The starting design was an antibody Fv modelled against an HTH arsR-type domain-containing protein from Oscillospiraceae. Its heavy chain lay across a target strand and the neighbouring helix, with light-chain loops alongside.

Target sequence: MSNILNEEAAVKVFNALSDKTRLNIVRELMSGEKACSELISRFNLSKSTFSHHAKVLARCGLVEFRREGKFLFFSLNREVLGGCIELLK

Starting design: VH: EVQLVESGGDLVKPGGSLKLSCAASGFTFSDYFMSWVRQTPDKRLEWVATIIDGIDLSYYPDTVKGRFTISRDNAKNTLYLQMSSLKSEDTAMYYCTRIIQSRITGVYGMDYWGQGTSVTVSS VL: NIMMTQSPSSLAVSAGEKVTMNCKSSQSIYNSQWKRNALAWYQQKPGQSPKLLIYWVSNRLSGVPDRFTGSGSGTDFTLTISSVQTEDLAVYYCHQYLRLSHLTFGGGTKLEIK

In silico complex, binder last:
Amino acid sequence: MSNILNEEAAVKVFNALSDKTRLNIVRELMSGEKACSELISRFNLSKSTFSHHAKVLARCGLVEFRREGKFLFFSLNREVLGGCIELLK
Amino acid sequence: EVQLVESGGDLVKPGGSLKLSCAASGFTFSDYFMSWVRQTPDKRLEWVATIIDGIDLSYYPDTVKGRFTISRDNAKNTLYLQMSSLKSEDTAMYYCTRIIQSRITGVYGMDYWGQGTSVTVSS
Amino acid sequence: NIMMTQSPSSLAVSAGEKVTMNCKSSQSIYNSQWKRNALAWYQQKPGQSPKLLIYWVSNRLSGVPDRFTGSGSGTDFTLTISSVQTEDLAVYYCHQYLRLSHLTFGGGTKLEIK
């Protein structure tokens, strides 16, 4: 099960990406991890709106977290996204 | 000195509820991910909850999902585990744990553990 | 679901002997972002809480004696104690931490000193 997602998991990923804000957050993470505060500022979001989007992305497995002091970093799980693509081939 | 002190463990009947607390000191509590891990009588370790501060997100294994709720109060430096619909399989020593931080890596090992609080679920 | 299987379940050796214990994951625990296997080892002495010894397969925490060595690749990992001391009497657990959403432990290896 290294690189193909089952259909239920893939549907959650596609649902997560069906929002313009979440899609653009994922595109921003293509260049590397970003601080939570950086993403909030860049997309001009309230903390609560960002938290909602972050939870949707996390629950489908597209993002992972790292804590460094007071900073919370988000990163993209490229393997999950690739697994959705492999399912469609 | 990092310290984690659990409390609230008790003897409860199946179907009952219990709330565990963990008092943290010696570090900036709000800077760390926190977890609960339990050790069953056969000495197996089982992760039961992690809380991601900042975005109100928690993770659980299927064995406790929907029955257990992890929460934290950063002003009180306290981690909680609310347990409901308790089963005999939930009998264990419950440890409060801190997820290690690294400057350059996403390690999720648990560098500090409390001494634990004992929960027994039996009729 | 990533299952961690340890072997042997217990062993006994004389002080000064070399000990090797094994941990196997049911699937890859390789973290492609950090390019390392997400594997830790814990020591639990009698009556104590577990203590983290090693993370990322082979990185010792500060204060862990040099006689503890972690290694492995793929899905197979080992903890080696090069010259066992009497204070090493413990149960040793491996732990995979690839994702915060899914953390699992091996069943443990009990080390006894003859």

Numbering runs sequentially along each chain. Heavy-chain F33 in CDR-H1 and I52, I55 and L57 in CDR-H2 gathered around target F65. CDR-H3 followed the target strand from E64 to the loop at G69, while the light chain reached target E64, R66, S75 and N77. All structures and outcomes here were computed, with each mutation judged from a predicted interface and never measured.

Round 1 changed heavy-chain S to W at position 30 and Q to D at position 101, and ranked far worse than the start. Position 30 only grazed target R67 either way. Q101 had rested against target R67 and E68 and hydrogen-bonded to the G69 backbone, but the shorter D merely brushed R67, suggesting that reach mattered.

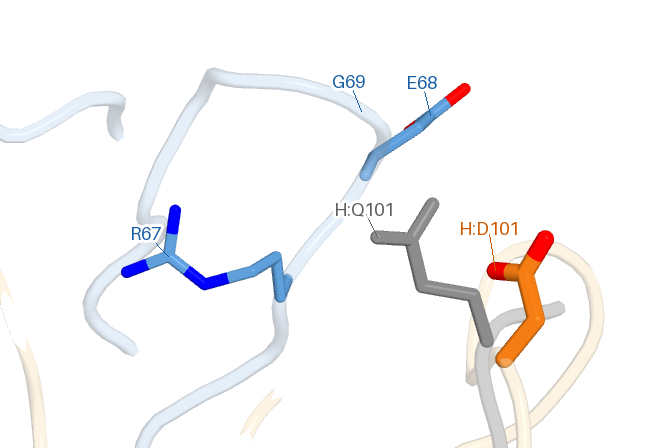
Heavy-chain Q to D at position 101 near target R67, E68 and G69, with the old side chain gray, the new one orange and target residues blue. Each close-up shows one of several predicted models, with close polar atoms joined by dashes; some don't hold up in repeat predictions, and the text doesn't count them.

In round 2, heavy-chain S to L at position 102 and light-chain R to Y at position 99 came out far behind in the prediction. L102 lost the serine's faint touch on target R66. Y99 leaned on target N77 without the arginine's hydrogen bond, and removing a positive charge near target E64 and E79 may also have hurt.

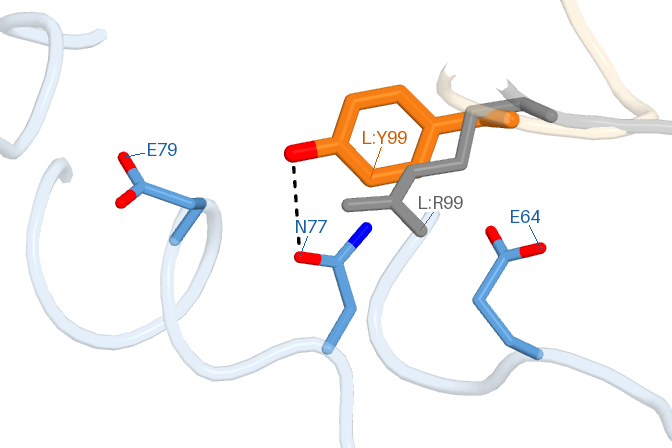
Light-chain R to Y at position 99, with target E64, N77 and E79.

Round 3 paired heavy-chain L to F at position 57 with I to K at position 104, and computed binding went up. The broader ring kept target K55 and R59 and added A58 on the same helix, while heavy-chain Y59 took over its contact with target F65. K104 just reached target R66, where the isoleucine had made no lasting contact. Either mutation could have helped, and both entered the baseline.

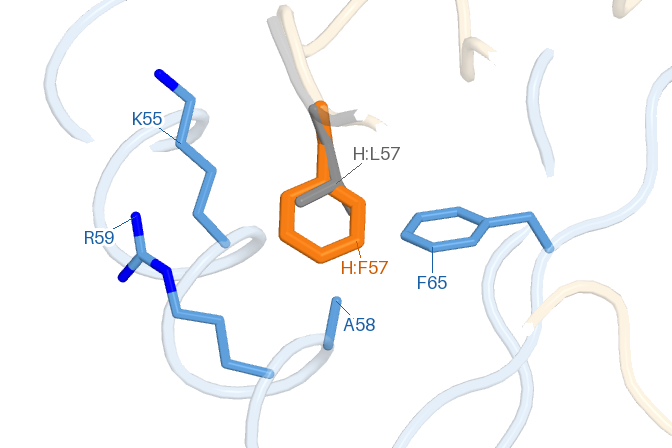
Heavy-chain L to F at position 57, with target K55, A58, R59 and F65.

Round 4 tried heavy-chain D to V at position 31 with light-chain Q to R at position 33, and ranked worse. V31 sat against target G69 as before. In CDR-L1, R33 turned glancing contacts into a salt bridge with target E33 and a hydrogen bond to S75, but brought its charge close to target R66. That repulsion, or hydrogen bonds lost elsewhere, may have outweighed the gains.

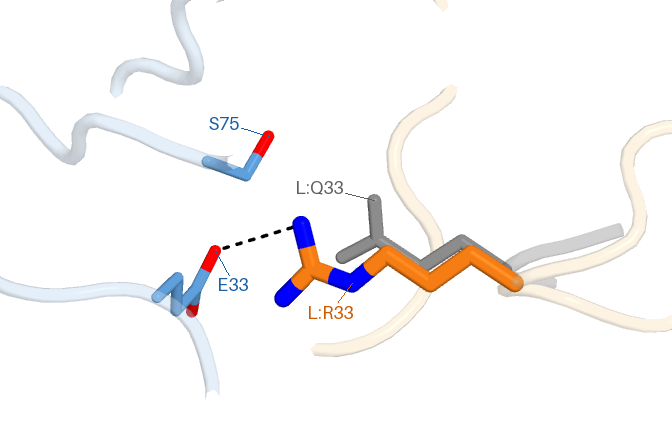
Light-chain Q to R at position 33, with target E33 and S75.

With heavy-chain I to V at position 55 and V to K at position 107, round 5 came out ahead. The smaller V55 kept the backbone hydrogen bond to target S51 and the contact with F65, trading A54 for L72. Position 107 made no stable contact before or after. Heavy-chain Q101, however, exchanged its bond to target G69 for bonds to F65 and R66, so CDR-H3 may have settled better along the strand. Both mutations were carried forward.

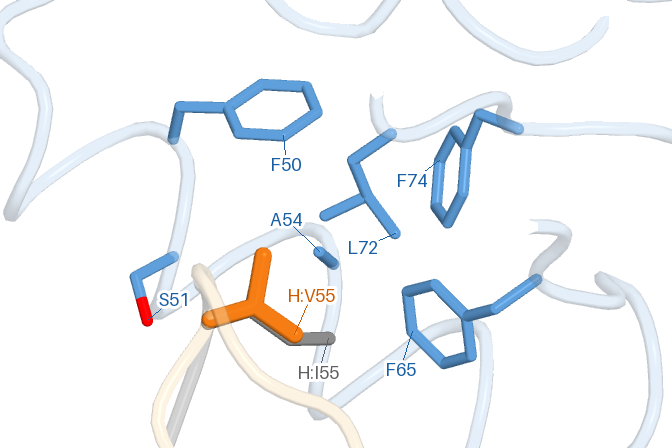
Heavy-chain I to V at position 55, with target F50, S51, A54, F65, L72 and F74.

Round 6 made heavy-chain D to S at position 53 and Q to E at position 101, and computed binding went down. S53 kept the backbone hydrogen bond to target R67 but could not form the aspartate's salt bridge. E101 lost the bonds to the target backbone at F65 and R67, plausibly because it lacks glutamine's side-chain hydrogen-bond donor.

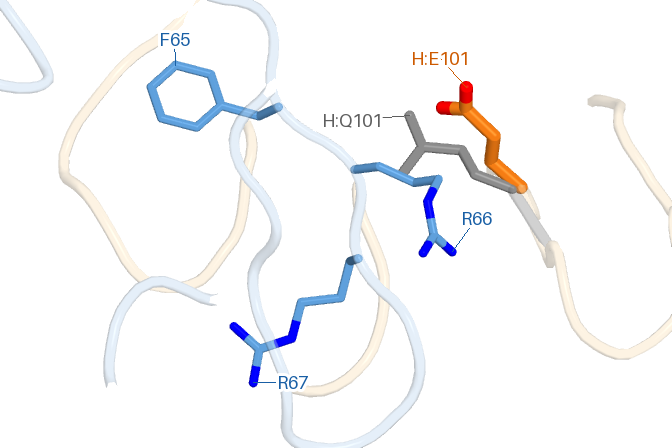
Heavy-chain Q to E at position 101, with target F65, R66 and R67.

Heavy-chain D to W at position 53 and D to Q at position 56 ranked far worse in round 7. The aspartates had formed salt bridges with target R67 and K55, respectively. The variant could not be placed reliably, so lost charge pairing and crowding by the tryptophan were only possible explanations.

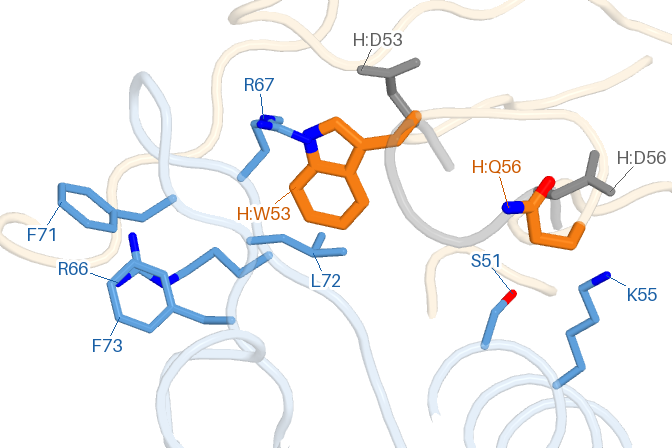
Heavy-chain D to W at position 53 and D to Q at position 56, overlaid on the baseline pose near target S51, K55, R67 and L72.

Round 8 combined heavy-chain F back to L at position 57 with light-chain L to V at position 98, and ranked about level. L57 kept target K55 and F65 but lost A58 and R59, while V98 gave up a marginal touch on target E64. This cast doubt on the ring as the source of round 3's gain. The baseline kept F57.

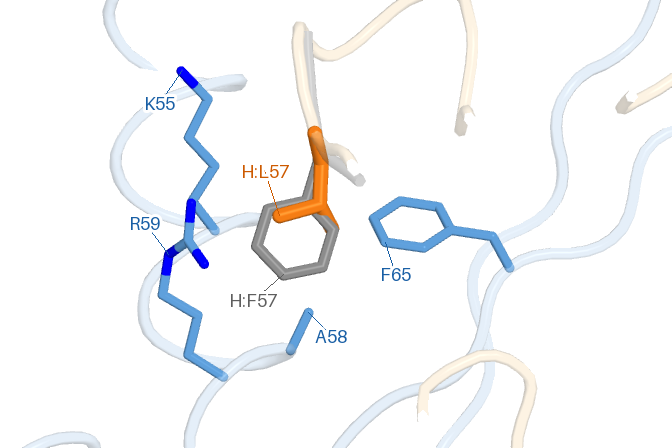
Heavy-chain F to L at position 57, with target K55, A58, R59 and F65.

In round 9, heavy-chain F to W at position 33 and S to A at position 102 sent computed binding far down. F33 had nestled among target F65, R66, R67 and L72, and S102 had hydrogen-bonded to target E68. No trustworthy pose emerged. The larger ring may not have fitted, and alanine had no hydroxyl to offer.

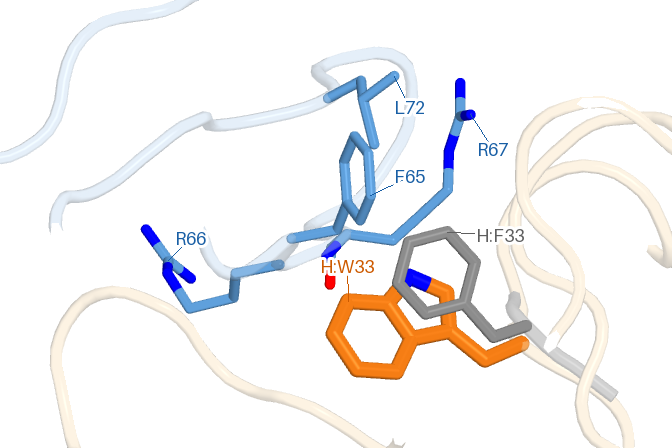
Heavy-chain F to W at position 33, overlaid on the baseline pose with target F65, R66, R67 and L72.

Round 10 brought heavy-chain F to H at position 33 and D to W at position 56, and came out behind. The smaller, more polar H33 kept only target R67, losing F65, R66 and L72. W56 replaced a salt bridge to target K55 with a glancing touch, and light-chain L100 lost hold of target E64 and F65. Both nonpolar packing and charge pairing appeared to suffer.

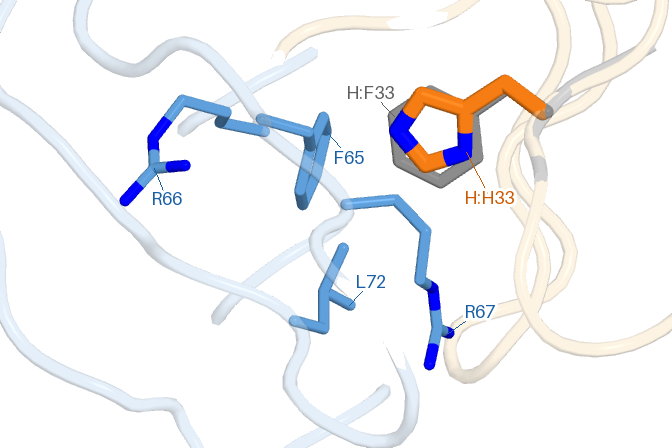
Heavy-chain F to H at position 33, with target F65, R66, R67 and L72.

Light-chain Q to E at position 33 and L to P at position 100 left the ranking essentially unchanged in round 11. E33 lost the hydrogen bonds to target S75 and L76. Proline, which has no backbone NH, stayed against target E64 but lost the bond to it and the contact with F65. A new salt bridge from light-chain R99 to target E64 may have compensated. Neither mutation was kept.

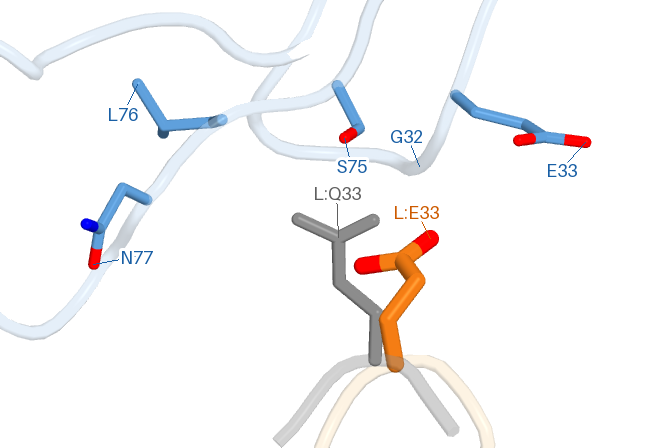
Light-chain Q to E at position 33, with target G32, E33, S75, L76 and N77.

Round 12, heavy-chain Y to G at position 32 with light-chain L to R at position 98, roughly tied with the baseline and was not adopted. Position 32 skimmed target R67 with or without its ring. R98, in CDR-L3, swapped a faint contact with target E64 for a salt bridge to E79, but heavy-chain D31 left target G69 and Q101 lost its bond to R67, perhaps cancelling the benefit.

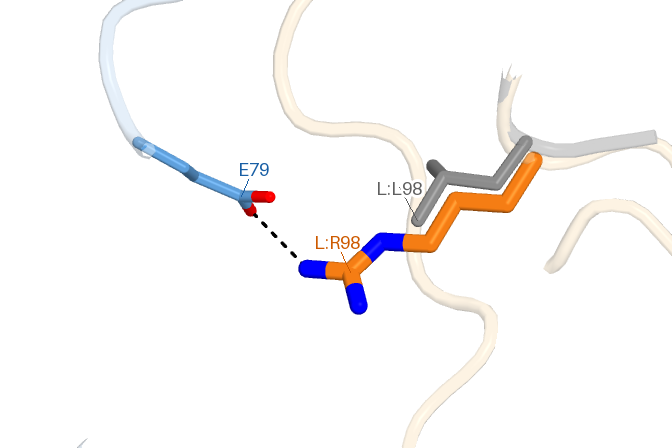
Light-chain L to R at position 98, with target E79.

For round 13, heavy-chain Y to T at position 32 and Y to F at position 59 ranked worse. T32 still grazed target R67, and F59 still rested on target F65. Only a distant hydrogen bond, from light-chain Q33 to target L76, disappeared, so the contacts did little to explain the drop.

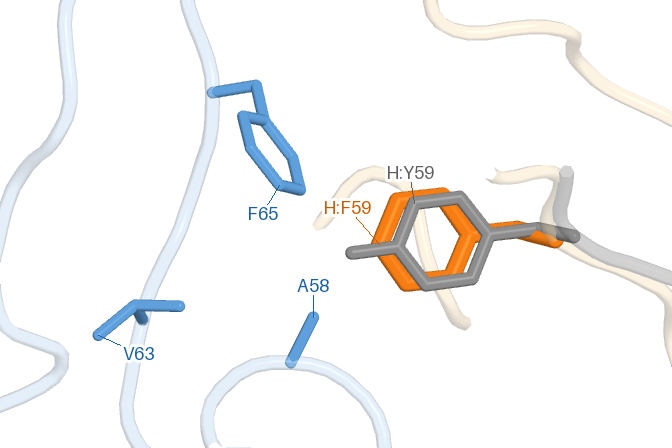
Heavy-chain Y to F at position 59, with target A58, V63 and F65.

Computed binding fell in round 14, with heavy-chain V to L at position 55 and Q to K at position 101. L55 still touched target F65 and L72 but lost the backbone bond to S51. K101 formed a salt bridge with target E64 while surrendering the glutamine's hydrogen bonds along the strand, which looked like a poor trade. Heavy-chain D56 also lost its salt bridge to target K55.

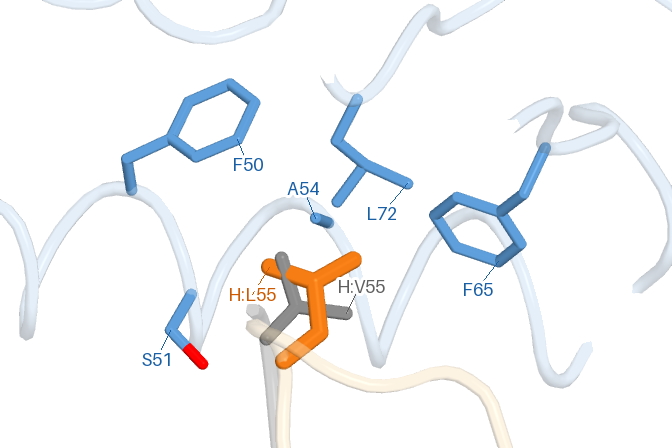
Heavy-chain V to L at position 55, with target F50, S51, A54, F65 and L72.

Round 15 changed heavy-chain D to T at position 53 and K to N at position 104, and came out about even, leaving the baseline in place. T53 gave up the hydrogen bond and salt bridge to target R67, but heavy-chain D31 picked up that charge pairing. N104 kept the backbone bond to target E68 and added a side-chain one. These gains may have offset the losses.

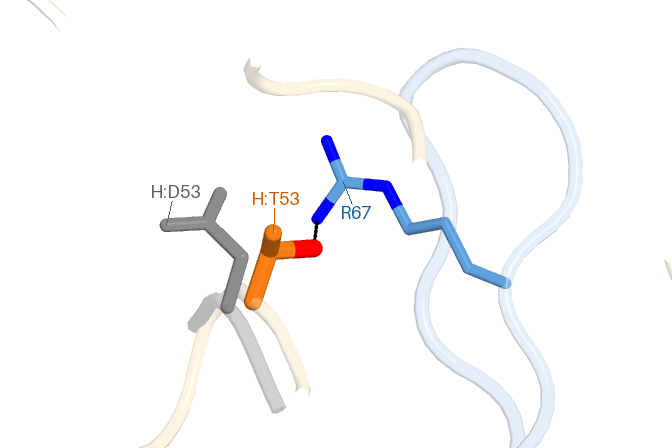
Heavy-chain D to T at position 53, with target R67.

In round 16, heavy-chain F to W at position 33 with D to M at position 53 ranked far worse. Both original residues had held target R67, one by packing and the other by a salt bridge and backbone bond. The variant's pose was too uncertain to read, though two larger side chains may have overcrowded this spot.

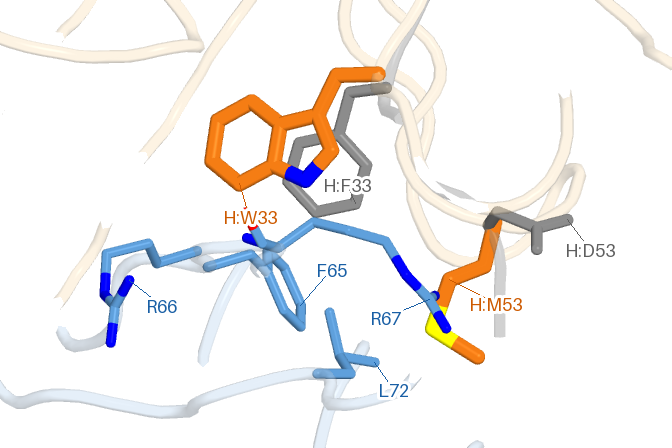
Heavy-chain F to W at position 33 and D to M at position 53, overlaid on the baseline pose with target F65, R66, R67 and L72.

The best design was the baseline from round 5, which ranked far better than the start and had a confidently predicted interface. It carried heavy-chain V55, F57, K104 and K107, with the light chain unchanged.

Final design: VH: EVQLVESGGDLVKPGGSLKLSCAASGFTFSDYFMSWVRQTPDKRLEWVATIIDGVDFSYYPDTVKGRFTISRDNAKNTLYLQMSSLKSEDTAMYYCTRIIQSRKTGKYGMDYWGQGTSVTVSS VL: NIMMTQSPSSLAVSAGEKVTMNCKSSQSIYNSQWKRNALAWYQQKPGQSPKLLIYWVSNRLSGVPDRFTGSGSGTDFTLTISSVQTEDLAVYYCHQYLRLSHLTFGGGTKLEIK

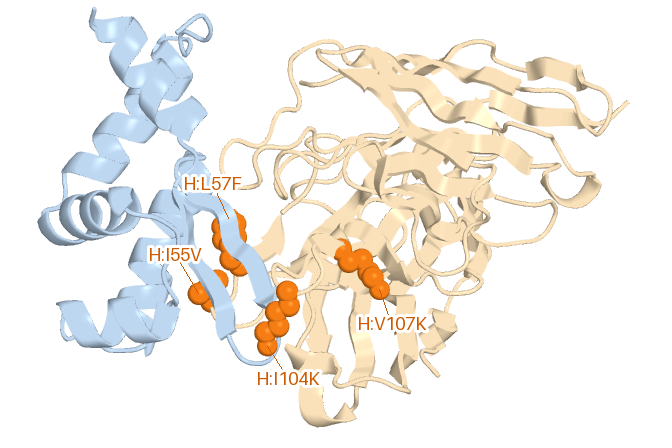
The final complex, with the target pale blue, the binder pale orange and side chains that differ from the start as orange spheres.

Mutations always came in pairs, so single-position preferences remained inferences. The predictions favored nonpolar cover over target F65 and L72, with F at heavy-chain position 33 and a compact V at 55. Heavy-chain 57 accepted F or L against the target helix. Acidic heavy-chain residues at 53 and 56 suited target R67 and K55, although T53 was tolerated when D31 took over the salt bridge. Along the target strand, the predictions favored Q at heavy-chain 101 for its bonds to the backbone, with polar residues at 102 and 104 meeting target E68. Light-chain R99 suited target N77 and E79, while light-chain 33, 98 and 100 allowed some variation.

The predictions disfavored variants with W or H at heavy-chain 33, bulky residues at 53, or a charge at 101. A new salt bridge was not enough to raise predicted binding when it sat near a like charge or came with the loss of hydrogen bonds to the target strand.